# Mutating a nanobody against a NUDIX hydrolase

The target is a NUDIX hydrolase from Pleomorphochaeta sp.

Target sequence: MKDCKGAAILIYKRKNDEIEVLLGKRKYFPNIGFWGIPGGKMEDKDNNNFEQTAKRECFEETGIEINNNLILLDEIRDNKFIWNTYVAQVDENTTNIFKEEVLESAWFNVKSLPSPLVDLLEDQIIRAKSIILNK

Starting nanobody, numbered sequentially along the chain: QVQLVESGGGLVQAGGSLRLSCAASGFSISGYAGAWYRQAPGKEREWVAAIIARSGSARYADSVKGRFTISRDNAKNTVYLQMNSLKPEDTAVYYCNVVRSVGTMIIDQYWGQGTQVTVSA

A model of the two together, with the target as the first chain:
């Protein structure tokens, strides 16, 4: 059957020694009211490029334009799909614009995450923190 | 053969309770989010409750908060809806839905055929 390809991106900024991540409260099922990160299905205009998918979804959902190379955090796949999650740093003064896809969005210190989070996200943030601190 | 089958519906007096079951066969519900929807005659299908795949976190429509509880038992391959303090306006056909997704991407999903719940005054 036709494979589904998609990507997500964990956006972070450093403010002094603190790490903040951008989360959005999802508006639609299956994750209504759960906090997640920008992401979505690959489209033809992404030219089969997962990083392009992640950057496009980030811009569409948050208004943030990512021009940097991304760090691959993980790949989740089976015989029906491939889903890549990336990490990207933005400037500490970066702000976002409300988008229709979420109820609200905000920056959260990784030590004080909101609840509830979409599945796997807490573990992903923990692993991302390790990568960020070892840069 | 893949299917979802709802059960546990029926006739109950206002203030009563029912427990709906949604049993899956032909696949494992592990990794799927579960949901219940309902449709009263002449109305559009509306979302009632959802339970996220791994963490078991649940969300509810305002009209059922505090009265309904969604749960899952992966070993029995079943999603449940416990309905307490039932009201006549809860009368509807109740549908089970399971969705496997990653992030915002739906990979696949299944629907049950529905079970009738009737709450008499």
């Amino acid at each position: 059957m036709k494979d589904c390809k998609g990507a997500a991106i964990l956006i972070y900024k450093r403010k002094n020694d603190e790490i903040e991540v951008l989360l959005g409260k999802r508006k639609y099922f299956p994750n209504i009211g759960f906090w997640g990160i920008p992401g979505g299905k690959m489209e033809d205009k992404d030219n089969n490029n997962f990083e392009q998918t992640a950057k496009r979804e980030c811009f569409e959902e948050t208004g943030i334009e990512i021009n940097n190379n991304l760090i691959l955090l993980d790949e989740i796949r089976d015989n029906k799909f491939i889903w890549n999650t990336y990490v990207a740093q933005v400037d500490e003064n970066t702000t976002n614009i409300f988008k229709e896809e979420v109820l609200e969005s905000a920056w959260f210190n990784v030590k004080s995450l909101p609840s509830p989070l979409v599945d796997l996200l807490e573990d992903q943030i923990i692993r991302a923190k390790s990568i960020i601190l070892n840069k | 053969q893949v299917q979802l089958v709802e059960s546990g519906g029926g006739l109950v007096q206002a203030g009563g309770s029912l427990r709906l079951s949604c049993a899956a066969s032909g696949f494992s519900i592990s990794g799927y989010a579960g949901a219940w929807y309902r449709q009263a005659p002449g109305k559009e299908r509306e979302w009632v409750a959802a339970i996220i795949a791994r963490s078991g976190s649940a969300r509810y429509a305002d009209s059922v908060k505090g009265r309904f509880t969604i749960s899952r038992d992966n070993a029995k391959n079943t999603v449940y809806l416990q309905m307490n303090s039932l009201k006549p306006e809860d009368t509807a056909v109740y549908y089970c839905n399971v969705v496997r997704s990653v992030g915002t991407m739906i990979i696949d999903q299944y629907w049950g055929q529905g079970t009738q719940v009737t709450v008499s005054a």

Every structure and binding effect here is a computed prediction; nothing has been measured.

1. Do I52Y, R59W, R100Y and I107V improve predicted binding, or are they a liability? Neither; they are about neutral against the baseline, our best design so far, which remains the starting nanobody. In CDR2, Y52 hydrogen-bonds to the target's backbone at P30, N31 and I32, and W59 does so at I32. But the binder's R54 and S55 lose their backbone hydrogen bonds to the target's D119. In CDR3, Y100 gives up a salt bridge to the target's D78 while escaping the like charge of K80, and V107 keeps isoleucine's contacts. Gains and losses plausibly cancel.

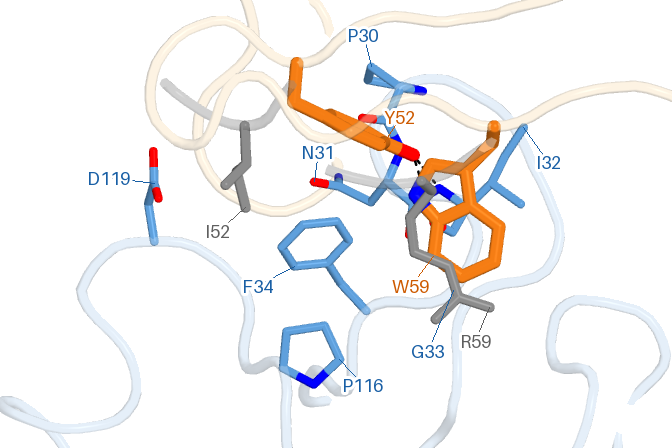
I52Y and R59W near the target's P30, N31, I32 and F34, with old side chains gray, new ones orange and target residues blue. Here and below, any dashes link polar atoms that lie close in one sampled model; the text goes by what most predictions agree on, which may be fewer bonds.

2. How is the predicted favourability of binding affected by R59W and S101M? It goes down. W59 keeps arginine's contacts with the target's G33 and F34 and adds P116, while M101 in CDR3 rests against the target's P30, which serine only grazes. These added contacts do not explain the decline.

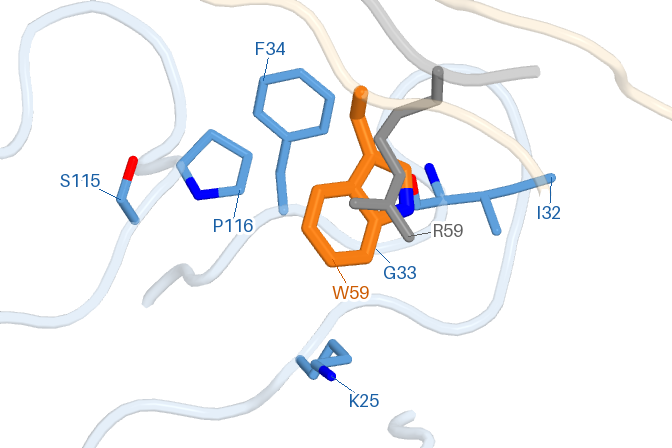
R59W beside the target's G33, F34 and P116.

3. Do A50L, R54K, I107L and D108E render the binder less effective in the model? Yes, less effective. The larger L50 in CDR2 leaves the target's F29 for N31 and F34, and K54 keeps the hydrogen bond to the target's D119 but misses L120. In CDR3, L107 loses touch with the target's K80, and E108 fails to reproduce aspartate's salt bridge to that lysine. The loosened hold on K80 is one possible cause.

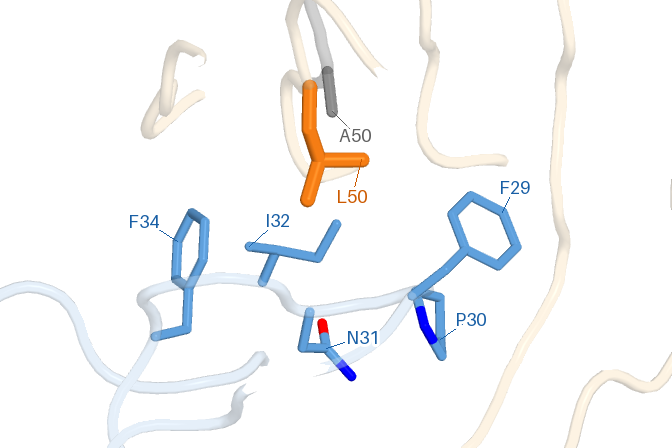
A50L with the target's F29, N31 and F34.

4. Which better describes the V102A, I107M mutant: a stronger predicted binder than the baseline, or a weaker one? A weaker one. V102 in CDR3 lies against two aromatic residues of the target, F81 and W83, whereas alanine reaches only W83. M107 keeps the target's F81 but not K80, and the binder's D108 loses its salt bridge too. Thinner hydrophobic cover and the missing charge pair may both contribute.

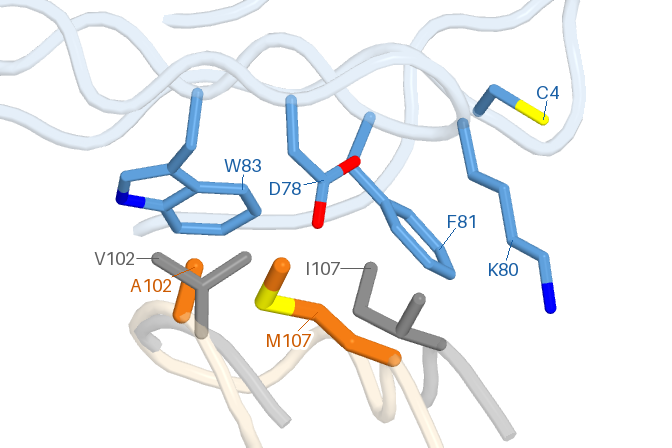
V102A and I107M near the target's K80, F81 and W83.

5. Where is the A50M, I52V, A53E, D108S mutant predicted to stand relative to the baseline? Behind it. Like leucine before it, M50 leaves the target's F29, and the shorter V52 no longer reaches the target's V118. E53 loses alanine's backbone hydrogen bond to the target's D119 and puts a negative charge beside that aspartate. S108 cannot form the salt bridge to the target's K80. Any of these could be costly.

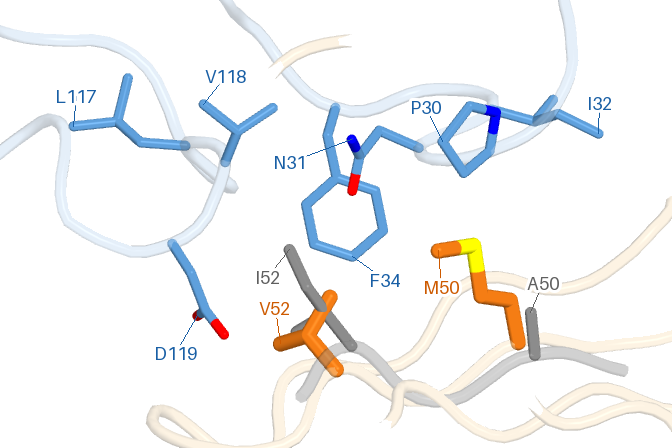
A50M and I52V among the target's P30, N31, F34, V118 and D119.

6. Is the modelled interaction likely to be reinforced by A53H and M105V? No, it is likely to be severely undermined. The mutant has no reliable placement on the target, so only the old contacts can guide us. A53 hydrogen-bonds through its backbone to the target's D119, and M105 in CDR3 stretches among the target's C4, K5, K41, F81 and W83. A short, branched valine probably cannot span that space, though the bulky histidine may also be responsible.

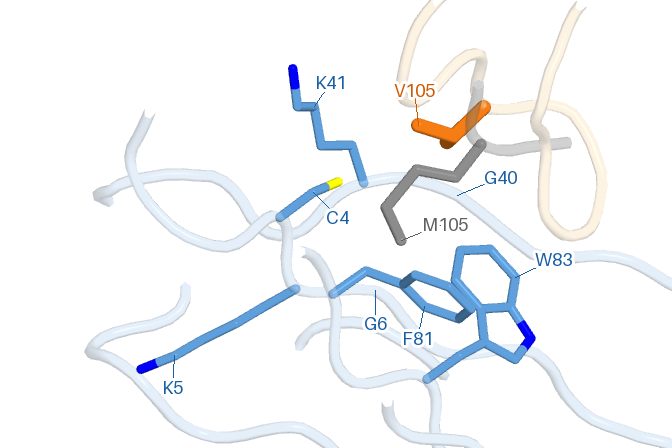
M105V with the target's C4, K5, K41, F81 and W83.

7. Are R59H and V102G predicted to improve binding, or to be a liability? They are a major liability. Again, the binding geometry is too uncertain to read. In the baseline, R59 lies along the target's G33 and F34, and V102 covers the target's F81 and W83. Glycine removes that cover and makes the loop more flexible. This fits the decline seen with alanine at 102, but neither substitution is tested alone.

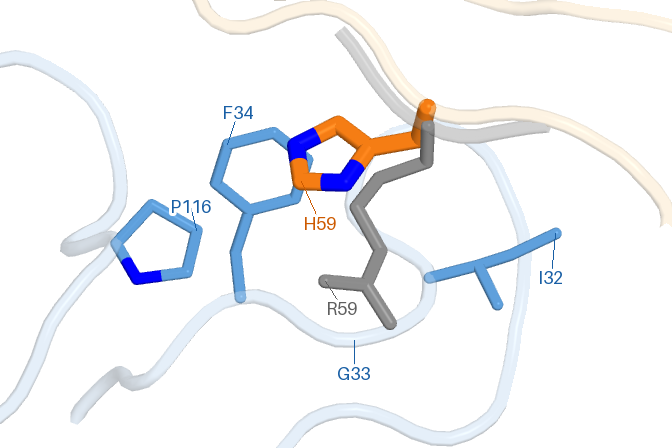
R59H near the target's G33 and F34, with the mutant laid onto the earlier design's pose.

8. What do S57T and G103L do to the computed favourability of binding? They lower it. T57 in CDR2 touches the target's F34 just as serine does. L103 in CDR3 gains a backbone hydrogen bond to the target's N31 and nestles against W83 and V118, while the binder's R54 loses the target's L120. The contacts offer no convincing reason for the drop.

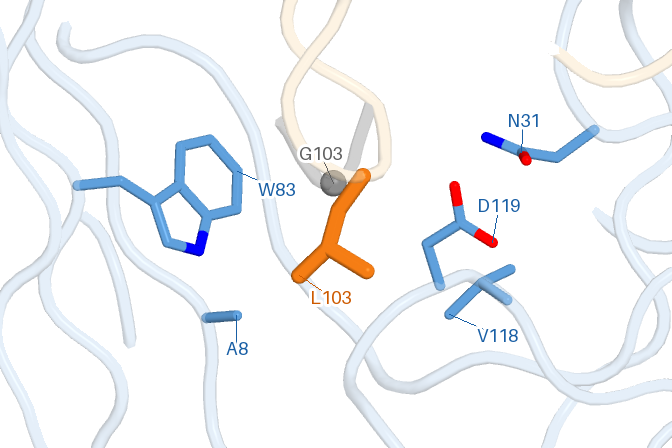
G103L near the target's N31, W83 and V118.

9. Do A33S, R54A, T104N and I107V make the binder less effective, as predicted? No, more effective, and this mutant becomes the baseline. T104 in CDR3 hydrogen-bonds to the target's backbone at G39; asparagine's longer amide side chain suits such exposed backbone, and N104 bonds to I37 as well. S33 in CDR1 settles against the target's F29, and the binder's R59 gains a hydrogen bond to the target's I32 backbone. These gains seem to outweigh the losses: A54 and S55 make no hydrogen bonds to the target's D119, and V107 keeps the target's F81 without K80.

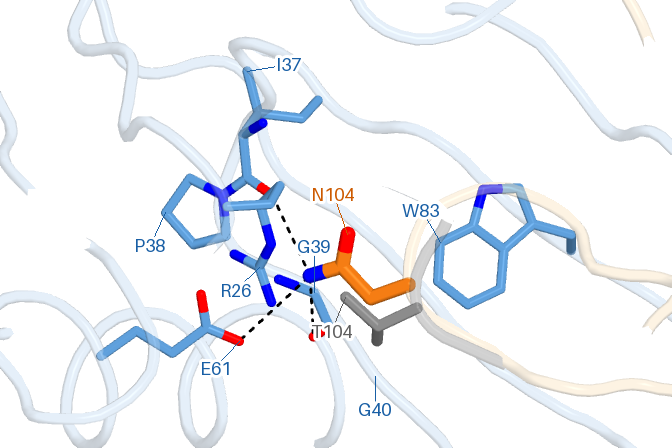
T104N beside the target's I37, P38 and G39.

10. Is the R59I, G103F, V107I, Y110H mutant a stronger predicted binder than the new baseline, or a weaker one? Neither; it is roughly equivalent, so the baseline stays. F103 reaches into a largely hydrophobic patch of the target that includes I37, W83, V118, L120 and L121, and I107 regains the target's K80. Meanwhile, I59 loses the hydrogen bond to the target's I32, and N104 loses its bond to the target's I37. Position 110 makes no lasting contact either way. New hydrophobic burial may simply offset the lost polar contacts.

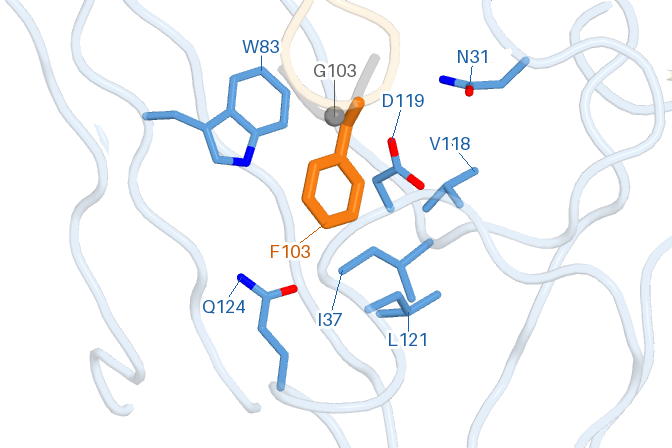
G103F among the target's I37, W83, V118, L121 and Q124.

11. Where does the prediction place the G34A, A54R, N104T, V107I mutant? Behind the baseline. Three of these mutations restore starting residues. T104 keeps only the hydrogen bond to the target's G39, and R54 touches the target's D119 without recovering its old bond. I107 contacts the target's F81 as valine does, and the binder's position 34 in CDR1 still only skims the target's F29. This supports a role for N104 without isolating it.

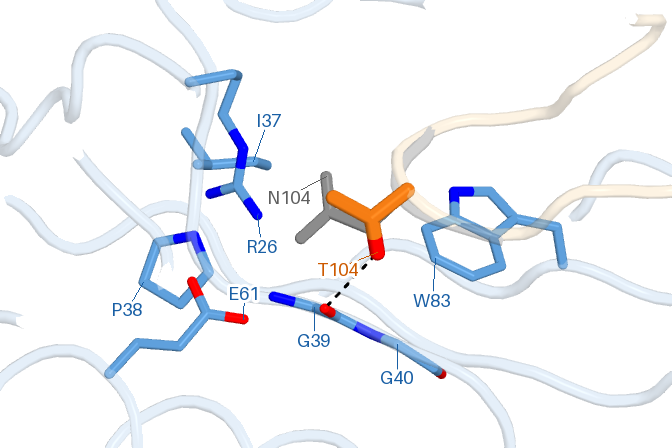
N104T next to the target's I37 and G39.

12. Are G34A, S57V, R100Y and D108E likely to reinforce the predicted interaction? Yes, and all four enter the baseline. V57 puts a hydrophobic side chain against the target's F34, which serine by now hardly reaches. Y100 drops the salt bridge to the target's D78, but also removes a positive charge near K80. E108 both leans on that lysine and forms a salt bridge with it, unlike in mutant 3, so glutamate's fit appears to depend on its surroundings. The binder's A34 adds no evident contact.

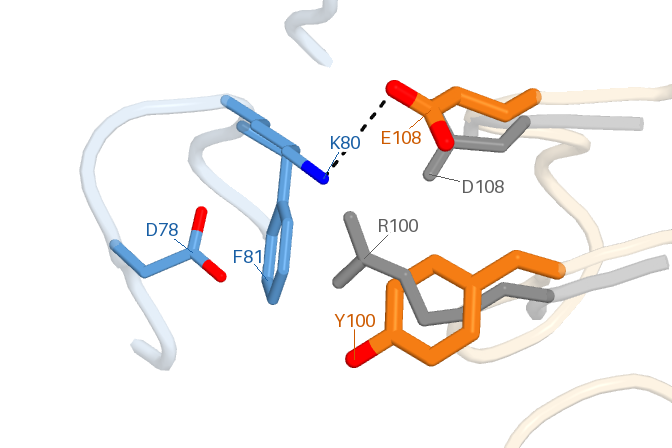
R100Y and D108E with the target's D78, K80 and F81.

13. Do S55G and A58T improve computed binding, or are they a liability? They improve it, and both are carried forward. S55 only brushes the target's F34, and neither G55 nor position 58, old or new, stays in contact with the target. The contacts therefore leave the gain unexplained. Glycine might ease the CDR2 turn, but that is conjecture.

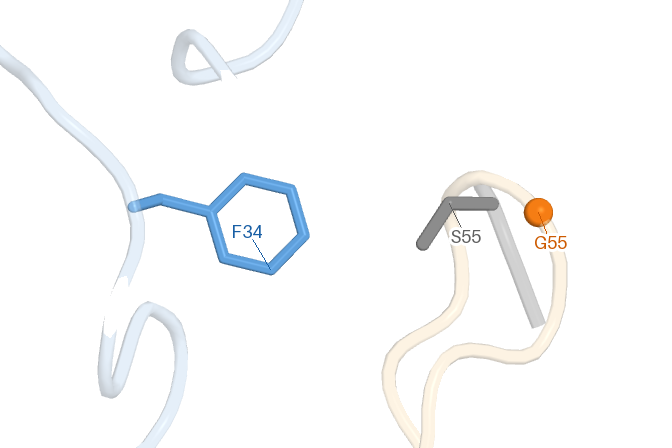
S55G near the target's F34.

14. How does the predicted favourability of binding respond to G31T and A53G? It is essentially unaffected, and the baseline is kept. Neither the binder's position 31 in CDR1 nor its position 53 in CDR2 holds a contact with the target, before or after. A53's original hydrogen bond to the target's D119 is already gone, so there seems little to lose.

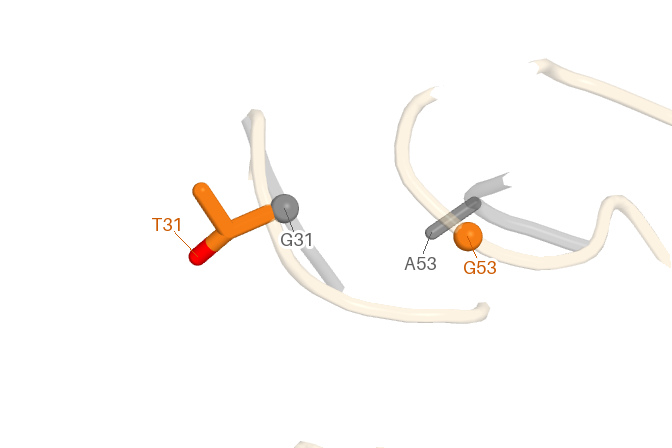
G31T and A53G, with no target residue close enough to be drawn.

15. Are I106Y and V107M expected to render the binder less effective? Yes, far less effective. The model cannot settle on how this mutant sits. In the baseline, I106 just grazes the target's C4, and V107 rests on the target's F81. Leucine and methionine at 107 also appear in earlier weakened mutants, hinting that the site prefers the β-branched valine or isoleucine. The large tyrosine could equally be disturbing CDR3.

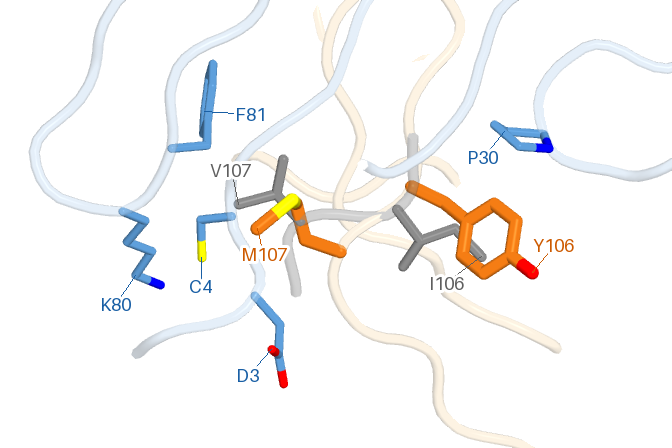
I106Y and V107M near the target's C4, K80 and F81.

16. Which better describes the S33R, A34L mutant in the model: stronger than the baseline, or weaker? Weaker. R33 keeps serine's contact with the target's F29, adds hydrogen bonds to N31 and the P30 backbone, and forms a salt bridge to D119. L34, like alanine, scarcely meets the target's F29. The contacts do not account for the loss. Burying arginine's charge could be expensive, or leucine could crowd the nanobody's own fold.

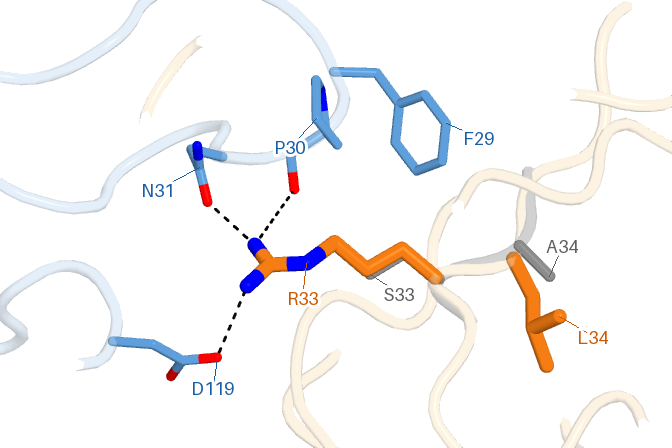
S33R and A34L with the target's F29, P30, N31 and D119.

17. Where is the S33A, A34F, M105N, V107A mutant expected to stand against the baseline? Far behind, with no trustworthy bound arrangement. The baseline's S33 touches the target's F29, its V107 touches F81, and its M105 lies among C4, K5, K41 and W83. Asparagine is shorter and more polar than methionine, and both replacements tried at 105 accompany a collapse. Still, the bulky phenylalanine at the binder's position 34 or the trimmed side chain at 107 could share the blame.

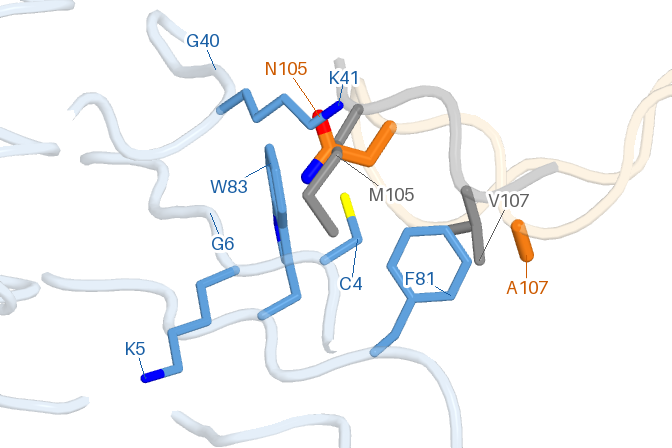
M105N and V107A near the target's C4, K5, K41, F81 and W83.

18. Is the interaction likely to be reinforced by A34M, A35Y, I52W and V57I, according to the model? No, it is likely to be badly undermined. Y35 in CDR1 still meets the target's F29, but the binder's S33 and A50 lose it, and M34 makes no lasting contact. W52 trades the target's P30 for D119, I57 slips almost off the target's F34, and R59 loses its hydrogen bond to the target's I32. Enlarging so many side chains together may push the binder off this loop.

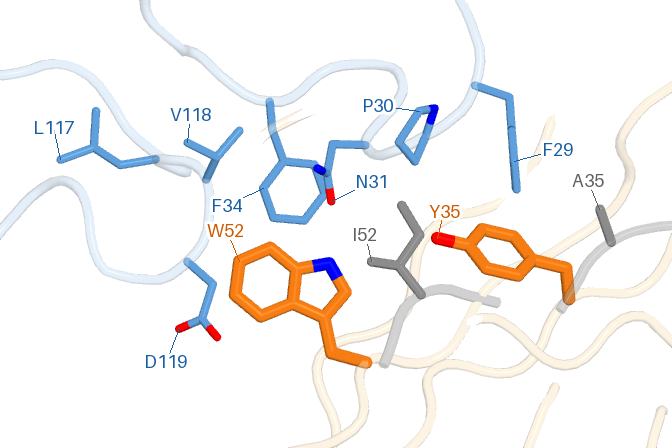
A35Y and I52W among the target's F29, P30, F34 and D119.

The best design overall is mutant 13, which is predicted to bind far better than the start and has a confidently modelled interface. It carries A33S, G34A, R54A, S55G, S57V, A58T, R100Y, T104N, I107V and D108E.

Final nanobody: QVQLVESGGGLVQAGGSLRLSCAASGFSISGYSAAWYRQAPGKEREWVAAIIAAGGVTRYADSVKGRFTISRDNAKNTVYLQMNSLKPEDTAVYYCNVVYSVGNMIVEQYWGQGTQVTVSA

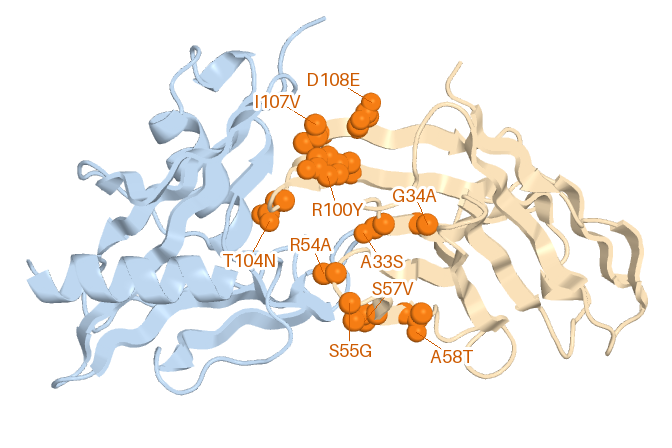
The whole final complex, with the target pale blue, the binder pale orange and side chains that differ from the start as orange spheres.

So what does this target want from a binder? Since the mutations come in groups, the answer rests on patterns. Around the target's loop from F29 to F34, the predictions favor small residues at binder positions 33, 35 and 50 to make room for F29, hydrophobic I52 and V57 against F34, and W47 and R59 against I32, with R59 bonding to its backbone.

In CDR3, they favor V99 against the target's F29 and P30, V102 over F81 and W83, and a long, nonpolar M105 among C4, K5, K41 and W83. They also favor G103 bonding to the target's N31, N104 bonding to the backbone of I37 and G39, valine or isoleucine at 107 on F81, and an acidic residue at 108 paired with K80. The starting contacts with the target's D78 and D119 appear dispensable.

The predictions argue against shrinking the binder's V102 or M105 and against large side chains at its positions 34, 35 and 50. They also discourage choosing a mutation just because it adds contacts, since several mutants that do so are predicted to bind less well.